A binder for this site on FeoA, a component of the ferrous iron uptake system from Cyclobacteriaceae, had to satisfy two kinds of chemistry at once. Leucines, alanines, prolines and a phenylalanine formed a greasy surface across helices, strands and loops, but among them lay glutamates, an arginine and polar amides. Covering nonpolar groups is generally favorable, whereas taking water away from a charge is costly unless a partner replaces it.

The target sequence: MTADQLKISHSAIIEDLIDSPLKVNLMELGFLPGKKITLQFKAPSNGPLAFLIENTLLALRKQEAALLQVKIIS

The starting antibody Fv: VH: QVQLQESGPGLVKPSQTLSLTCSFSGFSRSISSATAGWIRQPSGKGLEWLAHIDWNDEKSYNPSLKSRLTISKDTSKNQVSLKITSVTAADTAVYFCAHEQLGLGAIRYWGQGTLVTVSS VL: DIQMTQSTSSLSASVGDRVTITCRASQSVSFFLNWYQQKPGKAVKLLIYYASTLGSGVPSRFSGSGSGTDYTLTISSLQQEDFATYFCQQVYTSSTTFGQGTKLEIK

Backbone model:
Amino acid sequence: MTADQLKISHSAIIEDLIDSPLKVNLMELGFLPGKKITLQFKAPSNGPLAFLIENTLLALRKQEAALLQVKIIS
Amino acid sequence: QVQLQESGPGLVKPSQTLSLTCSFSGFSRSISSATAGWIRQPSGKGLEWLAHIDWNDEKSYNPSLKSRLTISKDTSKNQVSLKITSVTAADTAVYFCAHEQLGLGAIRYWGQGTLVTVSS
Amino acid sequence: DIQMTQSTSSLSASVGDRVTITCRASQSVSFFLNWYQQKPGKAVKLLIYYASTLGSGVPSRFSGSGSGTDYTLTISSLQQEDFATYFCQQVYTSSTTFGQGTKLEIK
């Protein structure tokens, strides 16, 4: 599944990044395989999703978050 | 050094099309991976968001102006452009280009702005 | 659209004062709120994103707080260079909107 499908307060481990022009940028922000992310805030519809990763809050739009392949760990 | 530079006509007559271009330099990545947009400020007034275009070429427009706005991106030139059709005196403003840094949900870099006056 | 209201359009203060600028949204924006500083002849600067996270290179005397509809930018000890206009911005919806701005004048 992808990170845009995560529910508020749920966590996941990043398994891989989908190829895109953003791949290196996402990796530079710390979205790397093996890292835990938690969805803390979600705007409605296609609005931004705020993820906690390594104690840092980073917002991704739905289509950006969909570039992260994840496995849920509740 | 990161720079955003607006280029515009200075003076435009009513009913004509206003064309703006923003050139991006000093970034480690081309604008193909960026979200870029336009904001304007009439003299002595607040900021009004106009449009942005993202890495996936998805475009968003201010709903009150959408029918008159066209945003485009030229990644080979590192440029983002805006057209506003059928201009009136209400379109007189300083126009800023903007670059949103991935992960911030915020405009990290702004141009200095270019004044466009709509006048007969 | 979400209206962003900065009820104070102009504020006077002295160097060293603690200054508070407020911003109210017409509906909850769930911390998707940014603050910017605008000075004449200079590029606009990002100060705060996500209501409270300090932008890169921004002095620690700036802080942001708030939740829901009500947000605050605070300057803990006003400096001469802080004379500027301050804008809030909501990014909760795709149709982002700005407050009208608060002009900070130093006595």

Binder residues are marked HC (heavy chain) or LC (light chain) and numbered sequentially along each chain, not by an antibody scheme. All structures and outcomes here were computed predictions, and real binding may differ.

At the start, HC W55 and HC L102 lay against the target's helices, and HC G103 made a backbone hydrogen bond to one of its strands. LC aromatic residues covered neighboring strands and a loop, while HC R29 and HC E100 formed salt bridges with target E28 and R61, respectively.

## Mutant 1: HC 55

The first substitution was W to F at position 55 of the HC, in CDR-H2, where the tryptophan touched target P21, L22, Q63 and L67. The mutant scored level with the starting design and was not kept. Phenylalanine gave up target P21 but reached E64, suggesting that a smaller ring could cover this patch about as well.

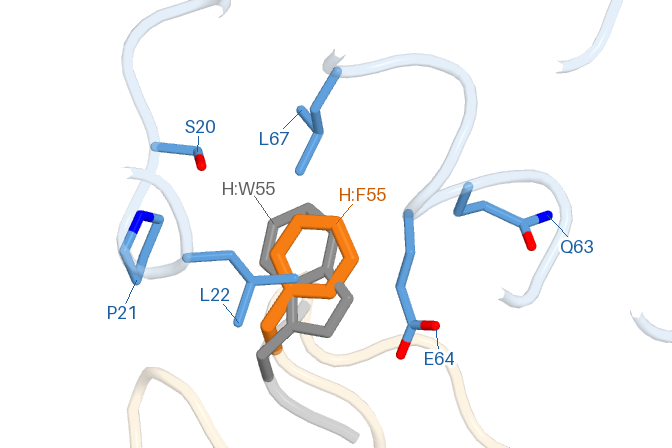
W to F at HC position 55 near target L22, Q63, E64 and L67, with the old side chain gray, the new one orange and target residues blue. Only one of the repeated predictions is pictured each time, with dashes for its possible hydrogen bonds; the discussion ignores those that don't recur across predictions.

## Mutant 2: HC 105

In CDR-H3, G to L at position 105 of the HC replaced a residue with no stable target contact. Predicted affinity increased, making this the best design so far. The leucine lay against target P48, A59 and R61, and probably helped by burying surface that glycine had left open. Even arginine offers such surface, along the carbon stem below its charge.

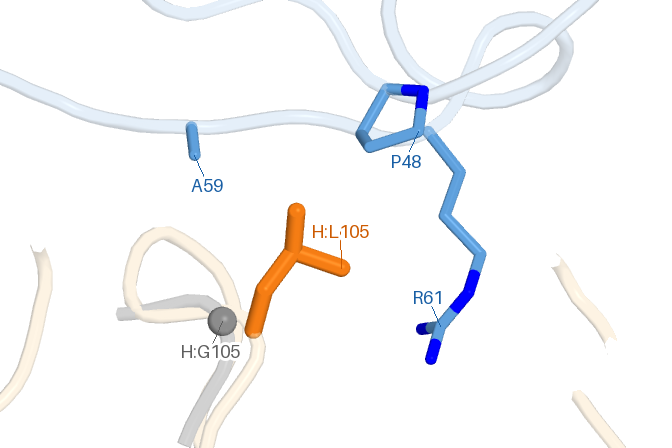
G to L at HC position 105, beside target P48, A59 and R61.

## Mutant 3: HC 55 and LC 94

This mutant combined W to F at position 55 of the HC with S to D at position 94 of the LC, in CDR-L3. The tryptophan had touched target P21, L22 and L67, while the serine had no consistent partner. The pair ranked better than the best design so far, and both substitutions were carried forward.

HC F55 contacted target L22, Q63, E64 and L67, and LC D94 formed a salt bridge with target R61. Elsewhere, HC R29 met target V24 and LC Y50 met target F41. The salt bridge was a plausible source of the gain, since the ring change had been neutral earlier, but the aspartate was never tested alone.

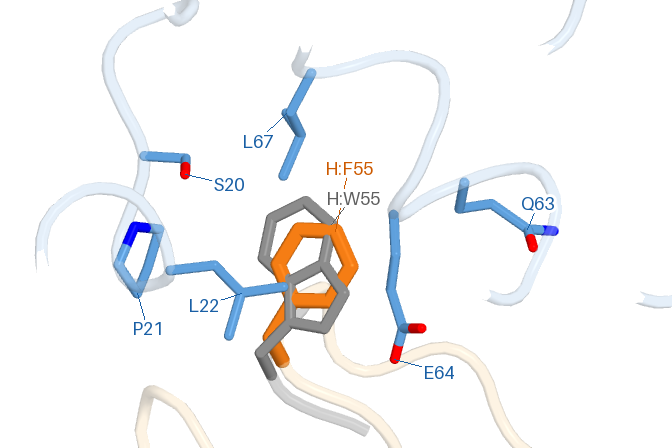
W to F at HC position 55, with target P21, L22, Q63, E64 and L67.

## Mutant 4: HC 36

Next came A to D at position 36 of the HC, a CDR-H1 site that did not engage the target. The substitution was predicted to be harmless but no improvement, so alanine stayed. Aspartate found no target partner either, which probably left its charge with little to contribute.

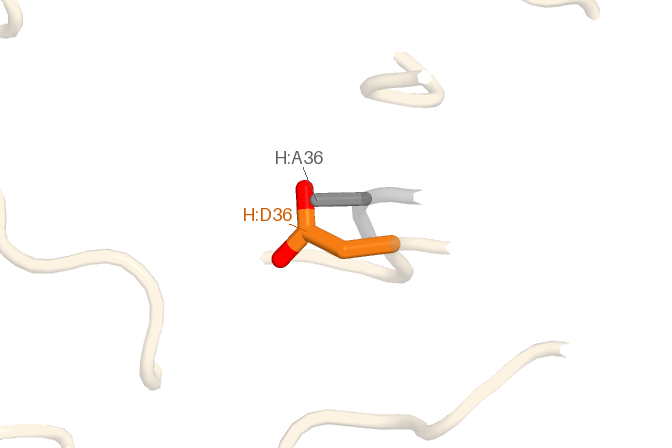
A to D at HC position 36, with no target residue near enough to be shown.

## Mutant 5: HC 105

L to I at position 105 of the HC moved the branch point of the side chain resting on target P48, A59 and R61. The ranking hardly changed, and leucine was retained. Isoleucine kept those neighbors and added target L60. Either aliphatic shape seemed adequate, and a longer list of contacts did not mean a better design.

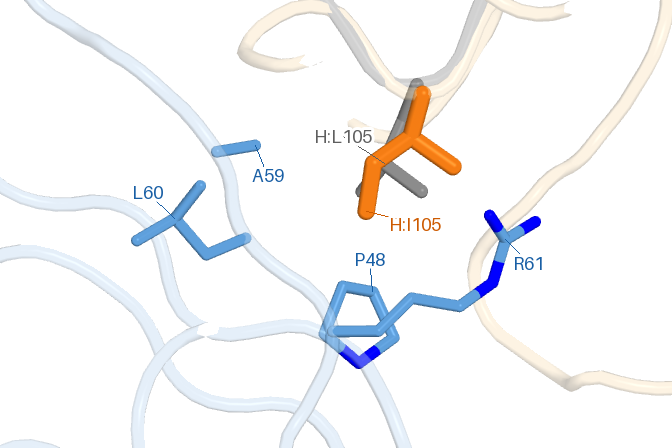
L to I at HC position 105, next to target P48, A59, L60 and R61.

## Mutant 6: HC 102

The substitution L to W at position 102 of the HC enlarged a CDR-H3 residue nestled among target L22, N25, L26, L29, L60 and E64. This mutant scored far below the best design so far and was dropped. Tryptophan touched only target L22 and N25. Its broad, rigid ring was probably unable to enter the leucine-lined hollow.

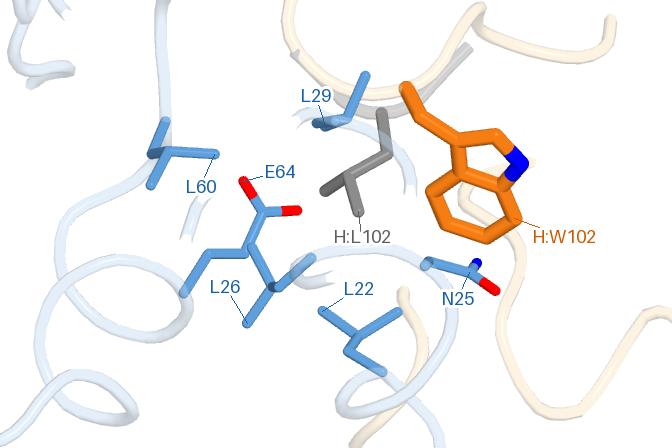
L to W at HC position 102, with target L22, N25, L26, L29, L60 and E64.

## Mutant 7: HC 102

L to E at position 102 of the HC put a charge in place of the leucine in that same hollow. Predicted affinity decreased, and leucine stayed. Glutamate touched target L22 and hydrogen-bonded to N25, but lost the other contacts. The new bond apparently could not repay the lost nonpolar burial, and nearby target E64 may have repelled the carboxylate.

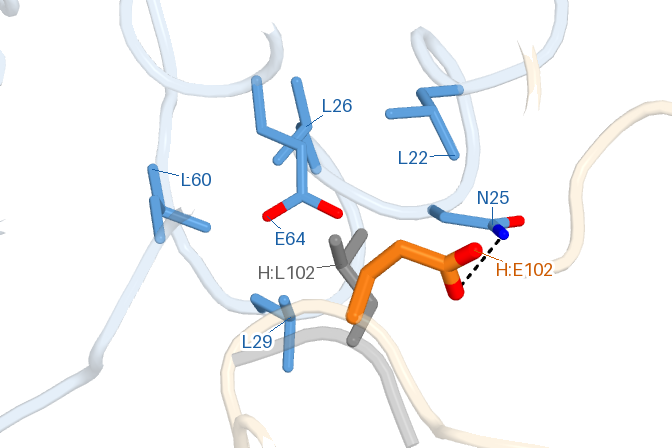
L to E at HC position 102, near target L22, N25, L29 and E64.

## Mutant 8: HC 55

F to V at position 55 of the HC exchanged the ring lying on target L22, Q63, E64 and L67 for a short, branched side chain. The result was inferior by the score and was set aside. Valine retained only target L22, probably because it was too short to span the patch. A hydrogen bond appeared between HC T35 and target R61 but did not make up the difference.

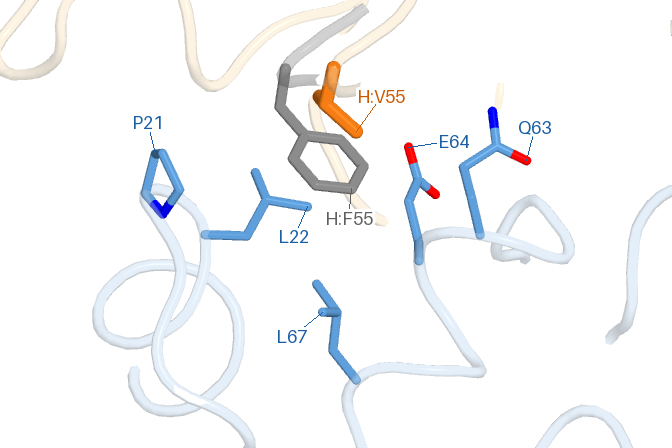
F to V at HC position 55, beside target L22, Q63, E64 and L67.

## Mutant 9: HC 102

With L to Q at position 102 of the HC, a neutral amide replaced the leucine that touched the target's leucine cluster, N25 and E64. The mutant ranked worse and was discarded. Glutamine contacted just target L22 and L29. Together with the glutamate result, this suggested that the hollow disfavored polar groups even when they carried no charge.

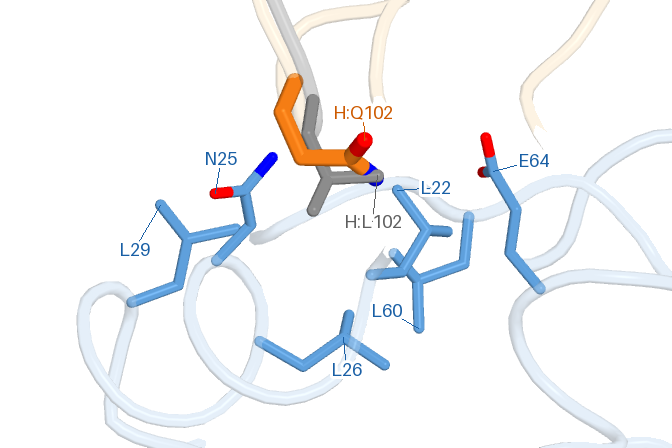
L to Q at HC position 102, with target L22, L26, L29 and L60.

## Mutant 10: HC 55

Another substitution of the ring against target L22, Q63, E64 and L67 was F to L at position 55 of the HC. It was predicted to be harmful, so phenylalanine remained. Leucine reached only target L22, and HC L102 lost its contact with target L60. Hydrophobicity alone seemed insufficient here: both aromatic residues had spanned the patch, and neither aliphatic one did.

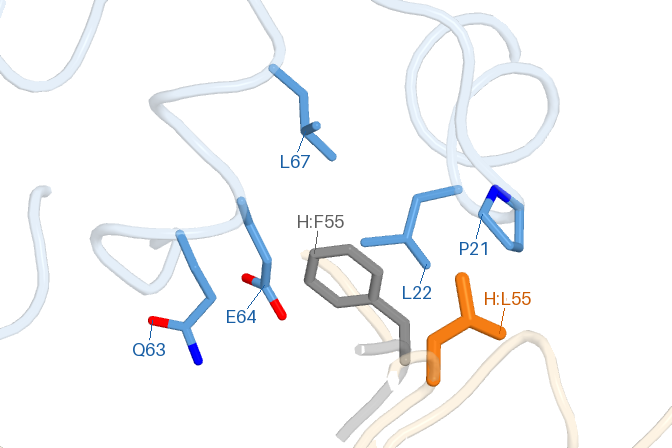
F to L at HC position 55, near target L22, Q63, E64 and L67.

## Mutant 11: LC 53

In CDR-L2, T to K at position 53 of the LC changed a residue with no lasting target contact. The mutant scored above the best design so far and took its place. Lysine merely grazed target L57, while HC R29 lost touch with target V24. These contacts did not explain the gain.

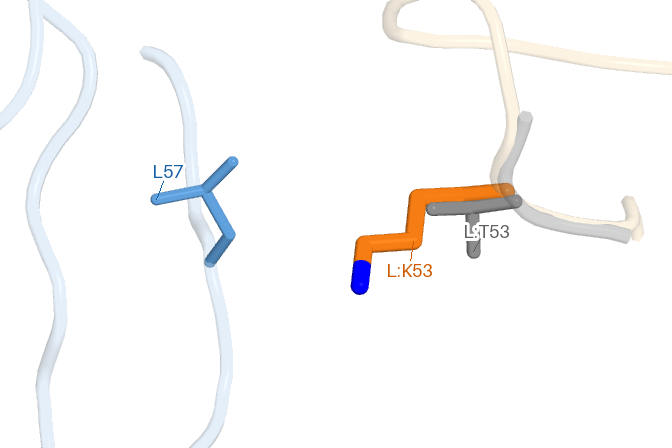
T to K at LC position 53, beside target L57.

## Mutant 12: HC 103

G to I at position 103 of the HC added a side chain to the CDR-H3 residue whose backbone hydrogen-bonded to that of target A59. Predicted affinity decreased sharply, and glycine was kept. The bond survived, and isoleucine even gained contacts with target L29 and L58, so lost contacts were not the explanation. Glycine permits close approach and unusual backbone angles, and a bulky replacement may have crowded or strained the loop.

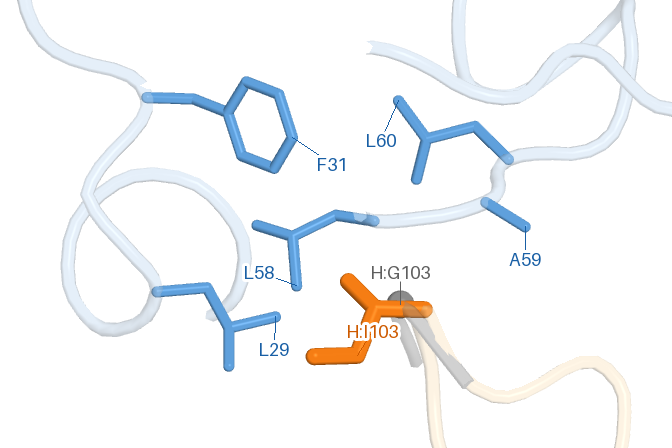
G to I at HC position 103, among target L29, F31, L58, A59 and L60.

## Mutant 13: HC 29 and HC 103

Two HC substitutions came together: R to L at position 29, in CDR-H1, and G to M at position 103. The arginine had formed a salt bridge with target E28, and the glycine its backbone bond with target A59. The combination ranked far worse, and neither change was retained.

HC L29 had no regular target partner. HC M103 preserved the backbone bond and touched target L29 and L58, while LC F32 lost target A50. Crowding at HC 103 and the missing salt bridge could both have contributed, but their effects could not be separated.

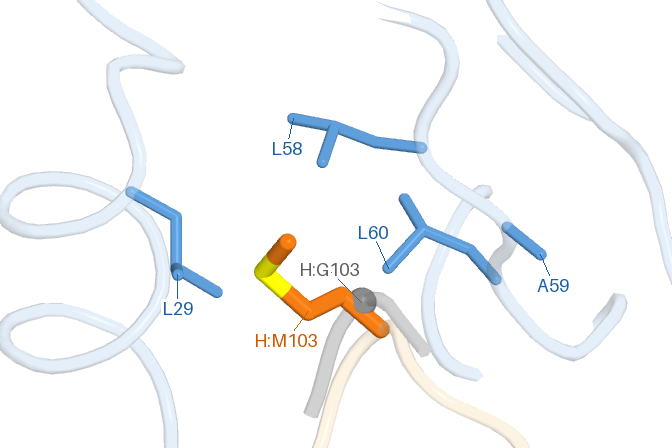
G to M at HC position 103, with target L29, L58, A59 and L60.

## Mutant 14: LC 53

K to F at position 53 of the LC replaced the lysine that brushed target L57. This scored below the best design so far, so lysine stayed. Phenylalanine made no persistent target contact, although HC R29 regained target V24. A flexible, charged residue may have suited this rim position better than a ring with nothing to cover, but the contacts gave little evidence.

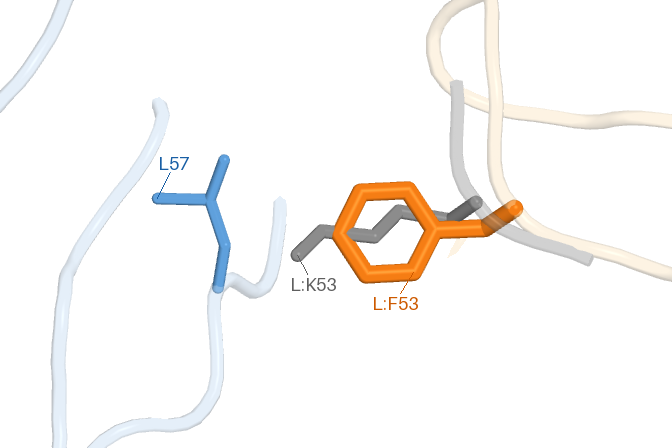
K to F at LC position 53, near target L57.

## Mutant 15: HC 32 and LC 31

S to G at position 32 of the HC, in CDR-H1, was paired with F to Y at position 31 of the LC, in CDR-L1. The serine had skimmed target P21, and the phenylalanine had rested on target F41. Predicted affinity was essentially unchanged, and the pair was not adopted. Both contacts persisted, consistent with tyrosine offering the same ring surface and the serine side chain adding little.

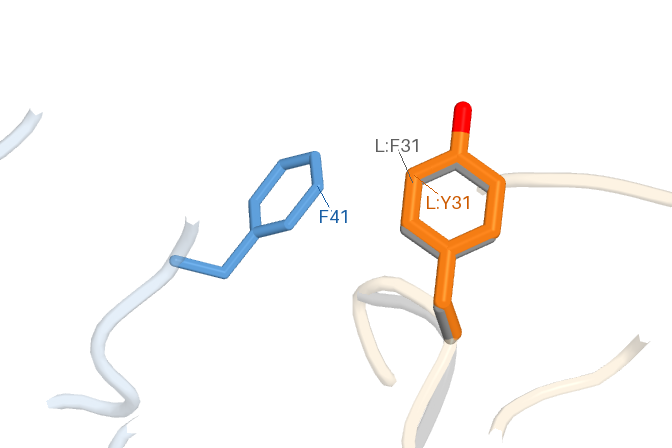
F to Y at LC position 31, beside target F41.

## Mutant 16: HC 32

S to V at position 32 of the HC again altered the residue at the edge of target P21. The mutant was neither superior nor inferior by the score, and serine remained. Valine lacked even that faint contact, which suggested that this position carried little of the interface.

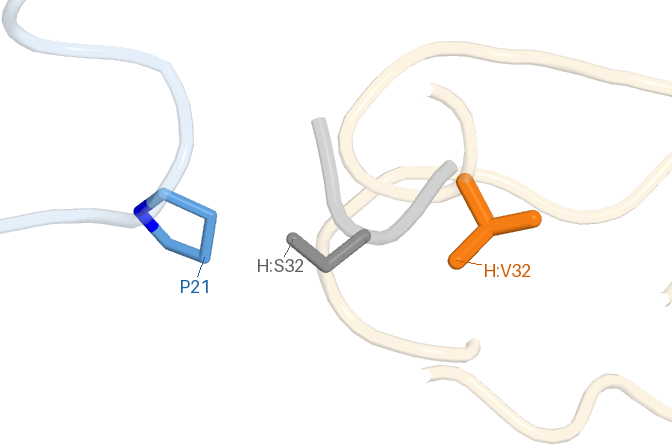
S to V at HC position 32, near target P21.

## Mutant 17: HC 103

G to Y at position 103 of the HC placed a ring on the residue bonded to the backbone of target A59. It was predicted to be very harmful and was rejected. Like isoleucine and methionine, tyrosine kept the bond and touched target L29 and L58. Similar outcomes with such different shapes pointed to a need for glycine's small size or flexibility, though no small replacement was tried.

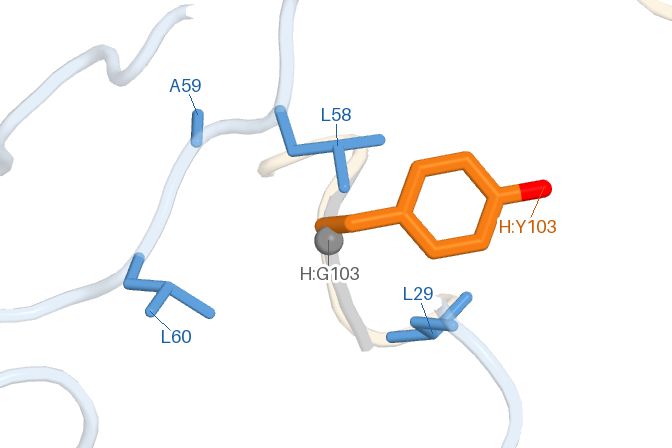
G to Y at HC position 103, among target L29, L58, A59 and L60.

## Mutant 18: HC 55

F to V at position 55 of the HC recurred, now with LC K53 present, replacing the ring on target L22, Q63, E64 and L67. Once more it ranked worse and was not kept. Valine again reached only target L22, supporting the inference that this patch needed a broad side chain. HC R29 regained target V24, but HC E100 came close to target E64, a potentially repulsive pairing.

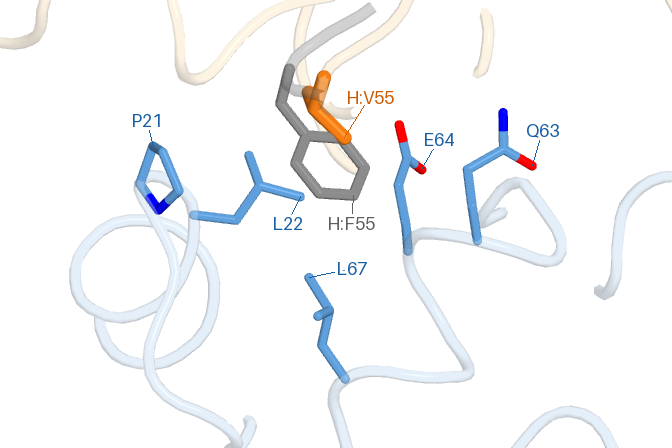
F to V at HC position 55, with target P21, L22, Q63, E64 and L67.

## The resulting design

The best design overall was mutant 11: VH: QVQLQESGPGLVKPSQTLSLTCSFSGFSRSISSATAGWIRQPSGKGLEWLAHIDFNDEKSYNPSLKSRLTISKDTSKNQVSLKITSVTAADTAVYFCAHEQLGLLAIRYWGQGTLVTVSS VL: DIQMTQSTSSLSASVGDRVTITCRASQSVSFFLNWYQQKPGKAVKLLIYYASKLGSGVPSRFSGSGSGTDYTLTISSLQQEDFATYFCQQVYTDSTTFGQGTKLEIK

It carried W to F at position 55 and G to L at position 105 of the HC, with T to K at position 53 and S to D at position 94 of the LC. It ranked far better than the start, and its interface was predicted with confidence.

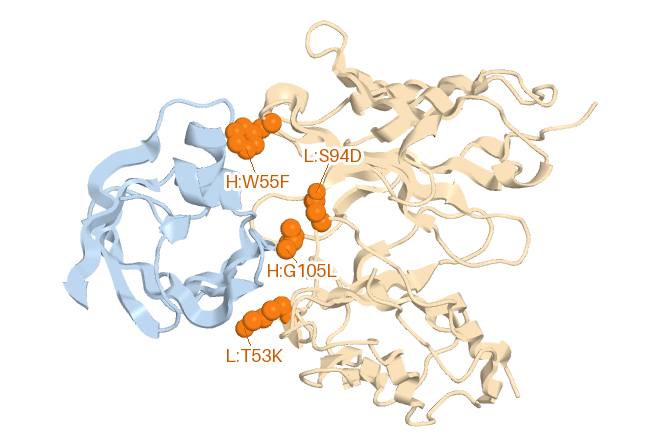
The whole final complex, with the target pale blue, the binder pale orange and side chains that differ from the start as orange spheres.

## What the predictions favored

At the center, the predictions favored a closely fitted CDR-H3: leucine at HC 102 in the target's leucine-lined hollow, glycine at HC 103 against the backbone of target A59, and leucine or isoleucine at HC 105 over target P48, A59 and R61. Beside it, they favored an aromatic ring at HC 55, reaching from target L22 to L67.

Around that core, the best design paired target R61 with HC E100 and LC D94, and target E28 with HC R29. LC F31, F32, Y50 and Y92 covered the nonpolar surface around target F41, although these charged and aromatic contacts were not tested individually. Lysine was preferred at LC 53 for unclear reasons, while the substitutions at HC 32 and HC 36 made little difference.

The choices to avoid, by these predictions, were polar or oversized residues at HC 102, aliphatic replacements for the ring at HC 55, and bulky side chains at HC 103, even when they added contacts.